Exploring a nanobody's interface with a MoaD/ThiS family protein

The target, a MoaD/ThiS family protein from Myxococcia or possibly one domain of it: MCWQTWRTILKVKASFFGPIKRPWPEQSRQLEVGEGCTVEQLLSGLGYSPQDMRRVAVVRNGKRASLGTGLEEGDDLRFVLLAGGG

The starting nanobody: EVQLVESGGGLVQTGGSLRLSCTASGSTSDILFMGWYRQVPGTQYELVAGIWDDGDIRYEDSVKGRFTISRDNAKNTLYLQMNSLKPEDTGMYYCAGVLLRTLEHSWGQGTQVTVSS

Computed backbone of the complex, before any changes:
Amino acid sequence: MCWQTWRTILKVKASFFGPIKRPWPEQSRQLEVGEGCTVEQLLSGLGYSPQDMRRVAVVRNGKRASLGTGLEEGDDLRFVLLAGGG
Amino acid sequence: EVQLVESGGGLVQTGGSLRLSCTASGSTSDILFMGWYRQVPGTQYELVAGIWDDGDIRYEDSVKGRFTISRDNAKNTLYLQMNSLKPEDTGMYYCAGVLLRTLEHSWGQGTQVTVSS
């Protein structure tokens, strides 16, 4: 699982843009996740539902990424809300 | 910086059709996502249809099968073909874009669509 530590730990940076509800007050935070973790699994562990995820764009290292994208050490992940009832 | 200009709104009867256009200008080379949003009176904007830079398309359930989004990359123009219009489709329609670099929405001024009984 993404948040369990019995696998190799990766350090990634997660930043949130636009009117998305953030998991913390600050825009960006470095996270430690297990090797083999996907973007979807990271967001799930941060409390985002599948419904929330359908309304989010993911940019990994300056390029669009999918929710199924596997994370790597040093990844710069940026999330932006595309739609919402807000 | 990106500027968006909508056109194509108007008054039509139930069952009618309209085609909306949105032309993007300025720094358009890295548009990640473009979409049509509509404002339900007294509420927030809802995404009606959107298209990603790779051509992937999303529709709101209530418009599937009636609306078609498309994009002409050479003209930087987004289209929304609206068929089988219903009175509940009435609203102000906005074009919006998200640039890869900024990840902020840029909004057009909107075009009114009114569907009469």
């Amino acid at each position: 699982m993404c948040w369990q530590t019995w696998r190799t730990i990766l350090k990634v940076k997660a930043s949130f843009f636009g009117p998305i509800k953030r998991p913390w007050p600050e825009q960006s935070r470095q996270l430690e996740v297990g090797e083999g973790c996907t973007v979807e699994q990271l967001l799930s562990g941060l409390g985002y539902s599948p419904q929330d995820m359908r309304r989010v764009a993911v940019v990994r290292n300056g390029k669009r990424a999918s929710l199924g994208t596997g994370l790597e050490e040093g990844d710069d992940l940026r999330f932006v809300l595309l739609a919402g009832g807000g | 910086e990106v500027q968006l200009v909508e056109s194509g709104g108007g008054l039509v009867q139930t069952g009618g059709s309209l085609r909306l256009s949105c032309t993007a200008s300025g720094s358009t080379s890295d548009i990640l996502f473009m979409g049509w949003y509509r404002q339900v009176p007294g509420t927030q904007y809802e995404l009606v249809a959107g298209i990603w830079d790779d051509g992937d398309i999303r529709y709101e359930d209530s418009v599937k099968g009636r609306f078609t989004i498309s994009r002409d990359n050479a003209k930087n123009t987004l289209y929304l073909q609206m068929n089988s219009l219903k009175p509940e489709d009435t609203g102000m329609y906005y074009c919006a874009g998200v640039l890869l670099r900024t990840l902020e929405h840029s909004w057009g001024q909107g075009t009114q669509v009114t569907v009469s009984s």

The target's site includes a hydrophobic patch on its strands (Phe17, Ala57, Val59, Val80 and Leu81) and a tail running from Leu82 to Gly86. Its Arg54, Arg55, Arg64 and Arg78 add positive charge. Numbering is sequential along each chain and follows no antibody scheme.

Nothing here is measured in a lab: every structure and every outcome is computed. Each design makes swaps in the current lead, the best nanobody so far, beginning with the starting sequence.

What happens with D53T and L103F? Asp53 in CDR2 forms a salt bridge with target Arg64, and Leu103 in CDR3 rests against target Phe17, Arg78 and Val80. The design ranks worse, and its position on the target is uncertain. The lost charge or the bulkier ring could be responsible.

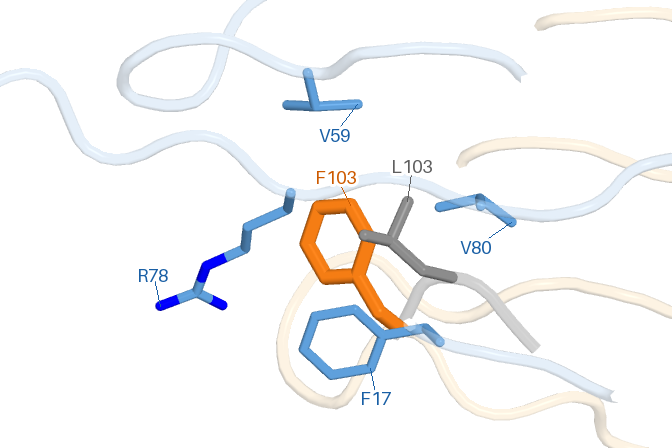
L103F is shown with the old side chain in gray, the new one in orange, and target Phe17, Val59, Arg78 and Val80 in blue. Dashes in these pictures mark polar contacts in a single prediction; only those that persist from model to model count as bonds in the text.

How do L32V and D54F fare? Leu32 in CDR1 grazes target Ala57, Val59 and Arg64, while Asp54 in CDR2 makes a salt bridge to that arginine. The pair is computed to be highly unfavorable, with no reliable complex to inspect. Phenylalanine cannot replace the charge pairing, though the shorter valine may also contribute.

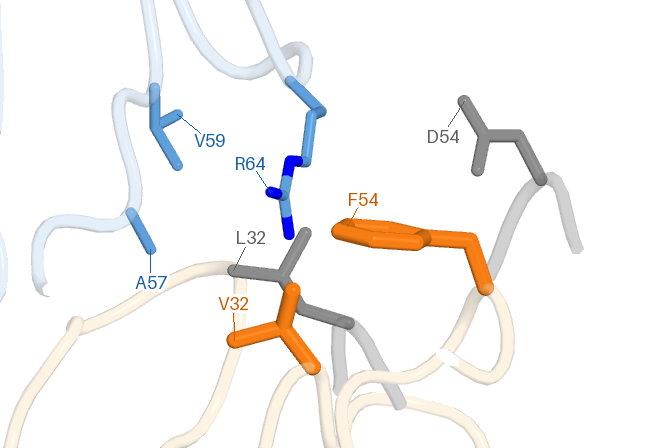
L32V and D54F appear with target Ala57, Val59 and Arg64.

What about W52D with E104H? Trp52 in CDR2 lies against target Ala57, Arg64 and Leu82, whereas Glu104 in CDR3 has no consistent partner. These swaps are expected to hurt. The new contacts are uncertain, but a small acid would plausibly leave bare the surface that tryptophan covers.

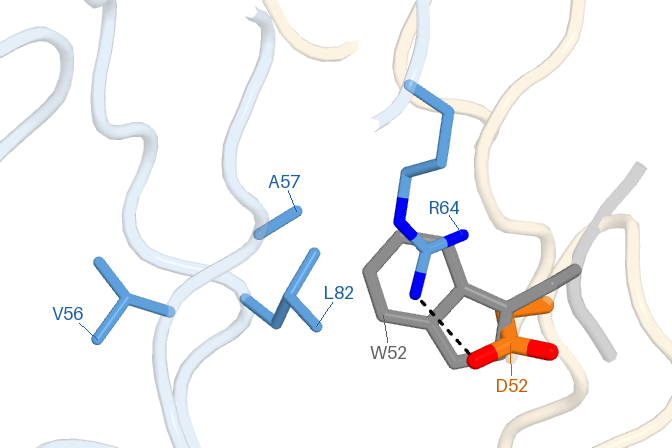
W52D is drawn beside target Val56, Ala57, Arg64 and Leu82.

What does H105L do alone? His105 in CDR3 lightly touches Leu81 and Leu82 of the target. The swap is predicted to be deleterious, and no clear binding arrangement emerges. Despite the neighboring leucines, the position may prefer a ring or a hydrogen-bonding group.

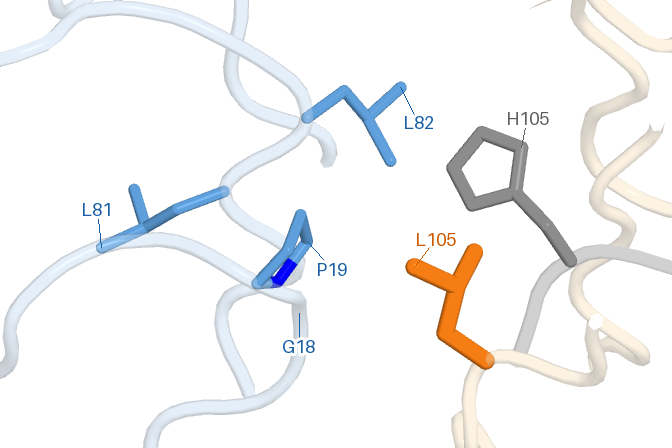
H105L is shown near target Gly18, Pro19, Leu81 and Leu82.

How does L32V perform alongside E104D? Both shorten a side chain, one at the edge of target Ala57, Val59 and Arg64, the other without steady target contact. The design ranks far worse and cannot be placed with confidence. The sparse original contacts do not explain so large a drop.

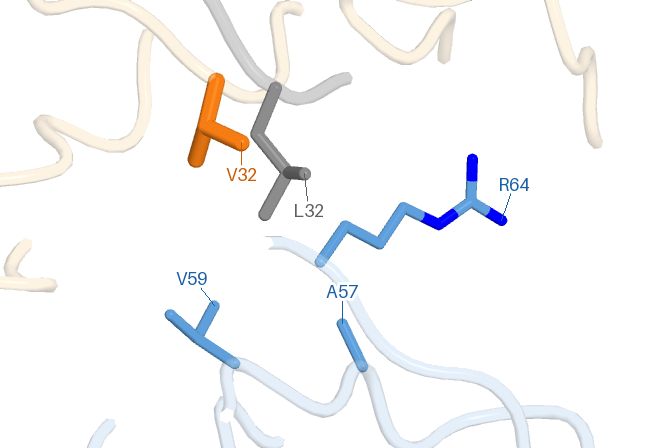
L32V is seen with target Ala57, Val59 and Arg64.

What follows from R58F and L103E? Arg58 in CDR2 hydrogen-bonds to the backbone of target Arg54, and Leu103 sits on target Phe17, Arg78 and Val80. The combination is expected to hurt badly. No dependable structure results, but losing a hydrogen bond and putting a charge on a largely hydrophobic patch are both plausible costs.

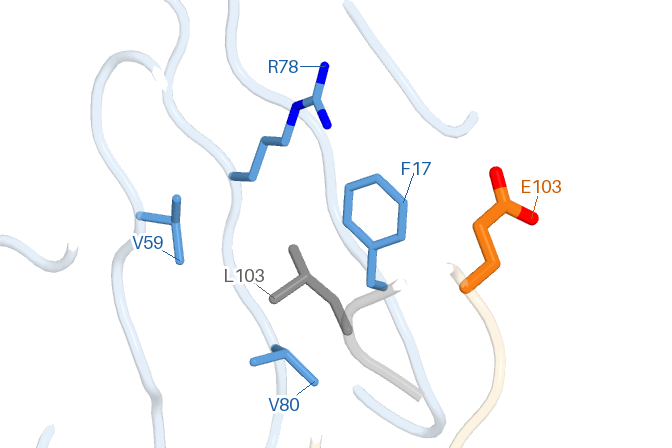
L103E is overlaid on the current lead's pose, beside target Phe17, Val59, Arg78 and Val80.

And if L32V is paired with E104Y? This trims the leucine that skims target Ala57, Val59 and Arg64, and gives the unengaged position 104 a ring. The result is predicted to be strongly deleterious, with the contacts unresolved. L32V now accompanies large drops with different partners, which casts suspicion on it, although it is not tested alone.

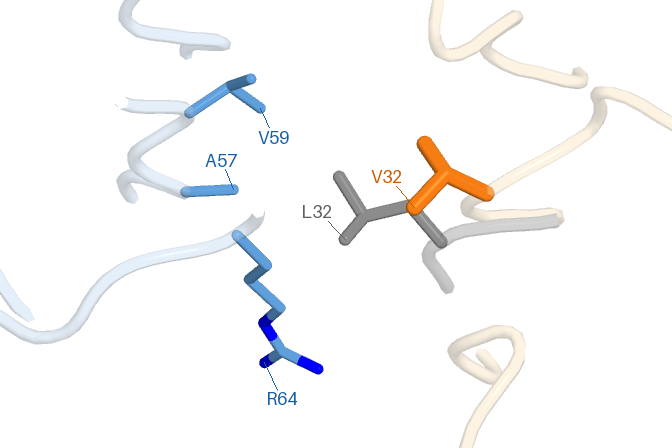
Target Ala57, Val59 and Arg64 are drawn around L32V.

Where do D54E and L100A leave the design? Binder Asp54 pairs with target Arg64, and Leu100 in CDR3 leans on target Val59. It ranks worse, without a trustworthy arrangement of the chains. Glutamate keeps the charge but may reach too far, while alanine may be too small to cover the valine.

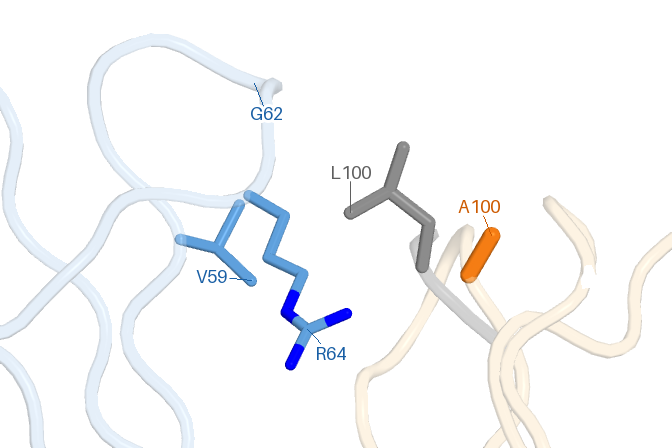
L100A appears with target Val59, Gly62 and Arg64.

What comes of W52Y and D53N? Trp52 covers target Ala57, Arg64 and Leu82, and Asp53 has its salt bridge to the same arginine. The design ranks better and becomes the current lead. Tyr52 still lies against target Ala57 and Arg64, Asn53 only brushes the arginine, and binder Asp56 now settles against it. The salt bridge from position 53 thus seems dispensable here. A smaller ring may let CDR2 fit more closely, but neither swap can be credited alone.

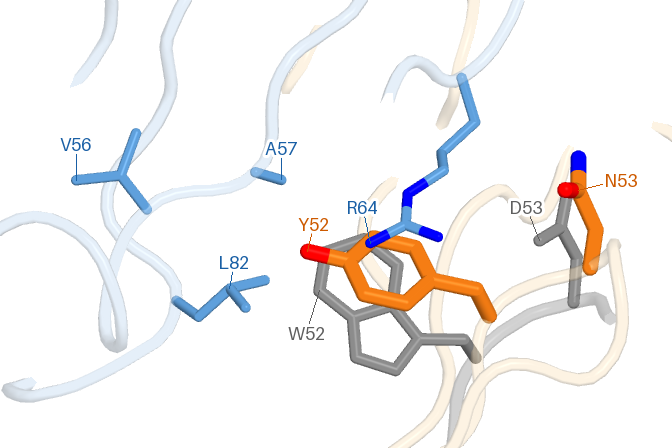
W52Y and D53N are shown with target Val56, Ala57, Arg64 and Leu82.

What is the effect of D54P? It replaces an aspartate that still forms a salt bridge with target Arg64. The swap is computed to be very unfavorable, and the nanobody's placement becomes doubtful. Proline removes the charge and restricts the backbone. With the phenylalanine and glutamate designs, this suggests that the position suits a short acid.

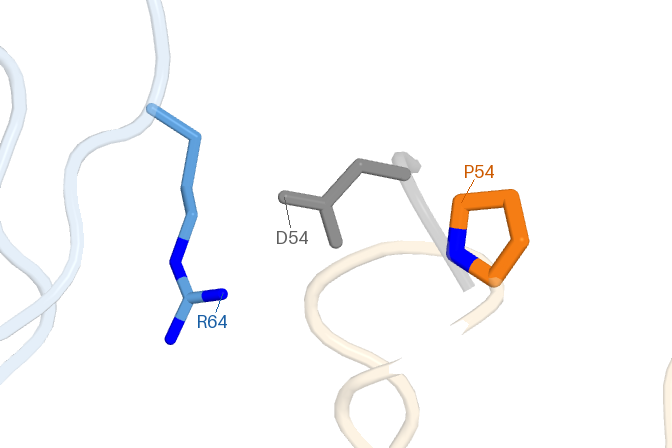
D54P is overlaid on the current lead's pose, next to target Arg64.

Does reversing a charge with R101E matter? Arg101 in CDR3 makes only glancing contact with target Arg78. The swap is predicted to be about neutral and is not kept. Glu101 is just as marginal a contact, so the opposite charges probably gain little from each other.

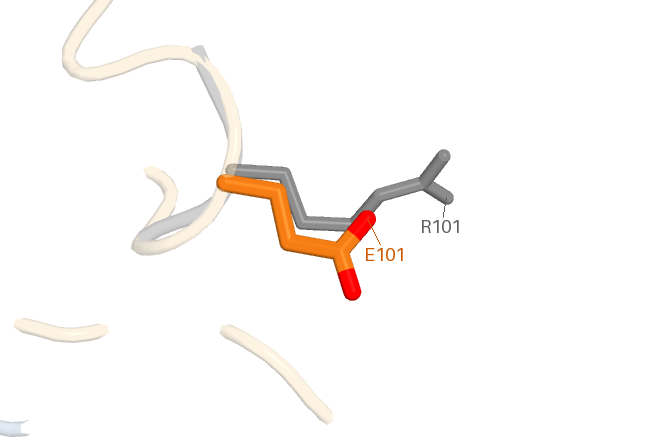
R101E is shown with no target residue close enough to draw.

How do R58K and H105Y work together? In the current lead, Arg58 sits near the like charge of target Arg64, and His105 just reaches target Leu81 and Leu82. The pair is predicted to be beneficial, and both swaps are carried forward. Lys58 hydrogen-bonds to the backbone of target Arg54 and rests on target Leu82, while Tyr105 hydrogen-bonds to the target backbone at Leu81 and Leu82. Binder Leu32 also closes onto target Val59, and binder Arg101 gains a backbone hydrogen bond with target Arg78. Less repulsion, a better hold on the tail, or both could account for the gain.

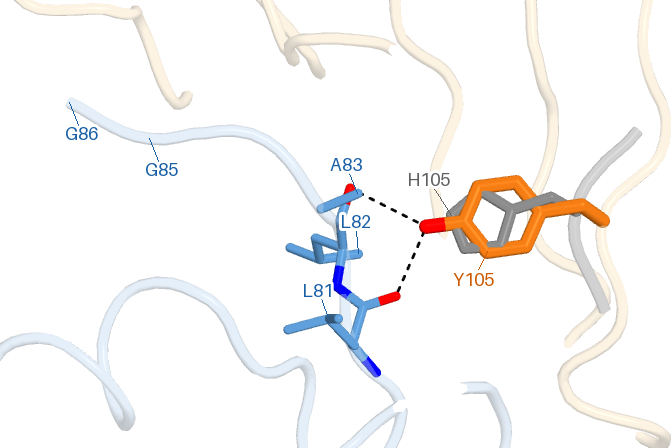
H105Y is drawn with target Leu81, Leu82, Ala83, Gly85 and Gly86.

What does K58Y change? The lysine touches target Leu82 and bonds to the backbone of target Arg54. This swap is expected to help, and it joins the current lead. Tyr58 lies against target Arg54 and Arg55 and hydrogen-bonds to the latter. Salt bridges appear from framework Glu60 to target Arg55 and from framework Asp61 to target Arg54, though binder Arg101 loses its backbone bond. A neutral ring probably suits these arginines better than another positive charge, letting the nearby acids engage. The earlier phenylalanine here came with L103E, so it says little about the ring itself.

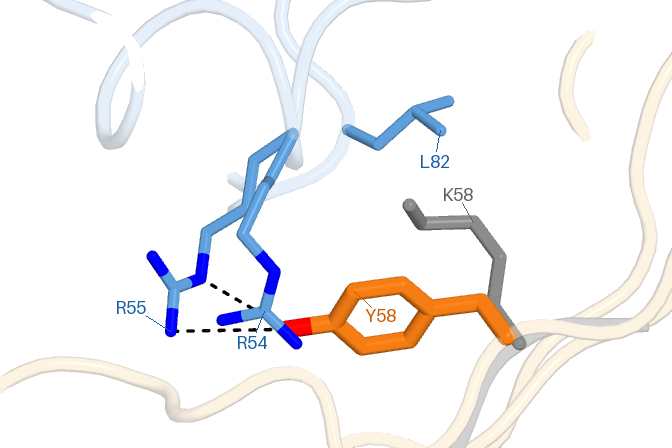
K58Y appears beside target Arg54, Arg55 and Leu82.

What if Y52D is combined with Y105L? Tyr52 now contacts target Ala57, Arg64 and Leu82, and Tyr105 hydrogen-bonds to the target backbone at Leu81, Leu82 and Gly84. The design ranks far worse and yields no convincing complex. Leucine's side chain cannot make those bonds, and aspartate covers little surface, so both swaps may contribute.

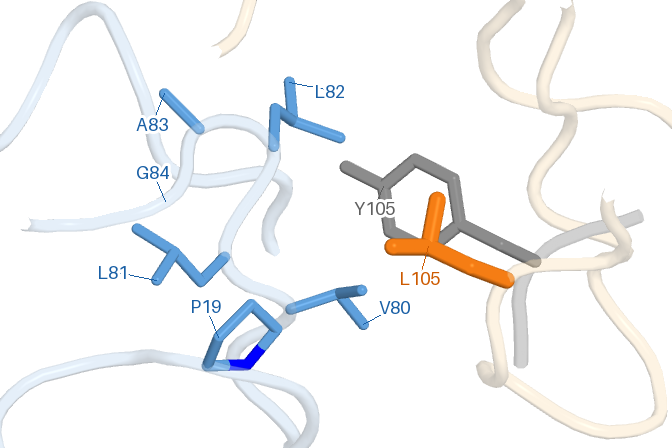
Y105L is shown with target Pro19 and the stretch from Val80 to Gly84.

How does the nanobody respond to D56Y and L103I? Asp56 in CDR2 now forms a salt bridge with target Arg64, and Leu103 remains on target Phe17, Arg78 and Val80. The swaps are computed to be strongly unfavorable, leaving the geometry unclear. Losing the acid is one likely cost, and isoleucine's branching near the backbone may be another.

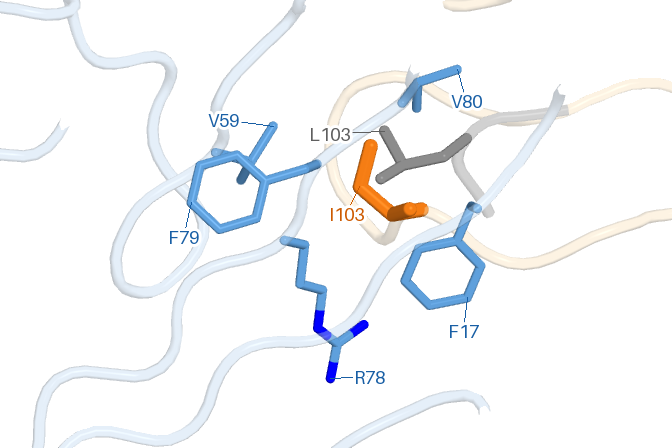
L103I is seen among target Phe17, Val59, Arg78, Phe79 and Val80.

What do L32V and Y52H bring? Leu32 now nestles against target Val59 and Arg64, and Tyr52 spans target Ala57, Arg64 and Leu82. The swaps are expected to hurt considerably. The new contacts cannot be read reliably, but shrinking either side chain could loosen the packing around the arginine.

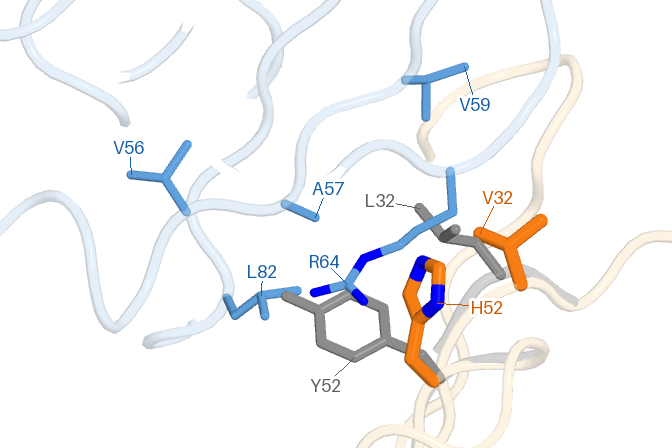
Y52H and L32V are overlaid on the current lead's pose, with target Ala57, Val59, Arg64 and Leu82.

What results from F33L with Y52W? Phe33 in CDR1 presses on target Leu82, which Tyr52 also touches along with target Ala57 and Arg64. This design is predicted to be highly deleterious, with no well-defined placement. Since the starting design accommodates Trp52, losing the ring at 33 is a reasonable suspect, although tryptophan may no longer fit the remodeled interface.

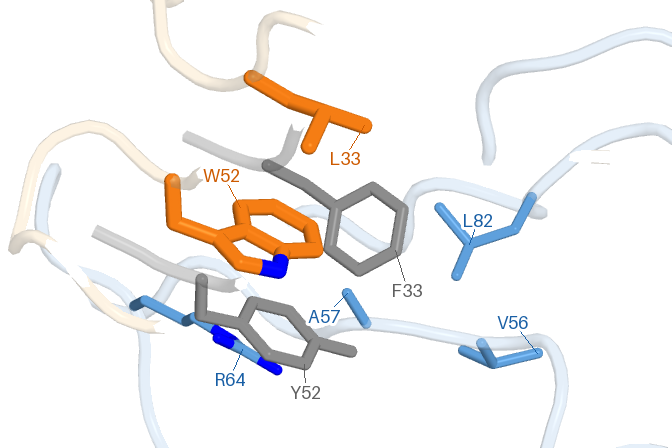
Y52W and F33L appear with target Val56, Ala57, Arg64 and Leu82.

How does a design with Y52E and T102Y compare? Binder Tyr52 rests on target Ala57, Arg64 and Leu82, while Thr102 in CDR3 only grazes target Phe17. Together the swaps are computed to be very unfavorable, and where the nanobody sits is unclear. As with aspartate, an acid at 52 probably cannot replace the ring's packing, even with an arginine nearby, though the added bulk at 102 may also play a part.

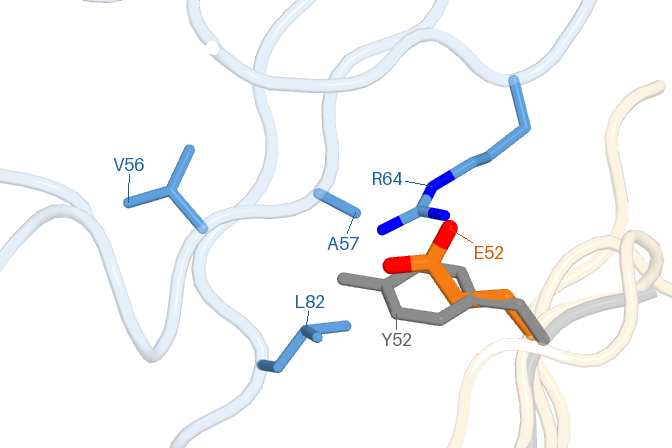
Y52E is overlaid on the current lead's pose, near target Val56, Ala57, Arg64 and Leu82.

What does F33Y do by itself? It adds a hydroxyl to the ring that meets target Leu82. The design ranks far worse. Tyr33 keeps that contact, but binder Leu32 loses its packing with target Val59, binder Tyr37 its packing with target Ala83, and binder Tyr105 its bond to the backbone of target Leu82. The hydroxyl may be nudging a snug interface out of alignment.

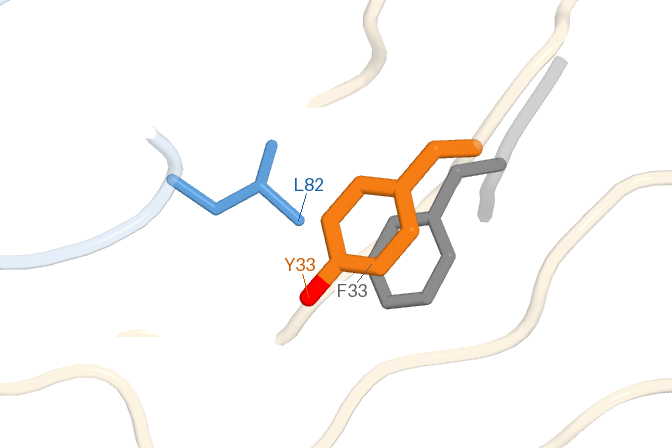
F33Y is drawn next to target Leu82.

The best design overall carries W52Y, D53N, R58Y and H105Y. It ranks far better than the start, and its predicted interface is moderately confident.

Its sequence: EVQLVESGGGLVQTGGSLRLSCTASGSTSDILFMGWYRQVPGTQYELVAGIYNDGDIYYEDSVKGRFTISRDNAKNTLYLQMNSLKPEDTGMYYCAGVLLRTLEYSWGQGTQVTVSS

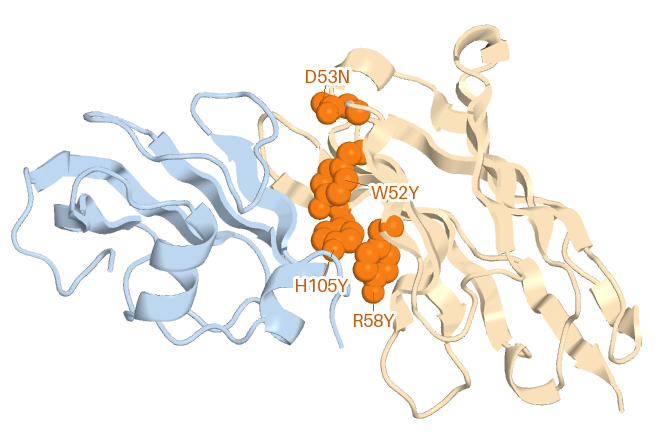
The whole final complex shows the target in pale blue and the nanobody in pale orange, with side chains that differ from the start as orange spheres.

The predictions favor a binder that meets this target's arginines with acids and neutral rings. Around target Arg64, that means Asp54 and Asp56 for charge and Tyr52 and Leu32 for packing, while position 53 can be neutral. At target Arg54 and Arg55, it means Tyr58 supported by Glu60 and Asp61.

Along the target's tail, they favor binder Phe33 and Leu47 against target Leu82, binder Trp107 against target Gly84, and tyrosines at binder positions 37 and 105 that hydrogen-bond to the backbone. On the strands, binder Leu100 covers target Val59, and binder Leu103 covers target Phe17, Arg78 and Val80.

Single swaps argue against tyrosine at binder position 33, proline at 54 and leucine at 105. With less certainty, because the swaps come in pairs, the predictions also discourage shortening Leu32 or Leu100, putting an acid or histidine at 52, and replacing Asp56 or Leu103.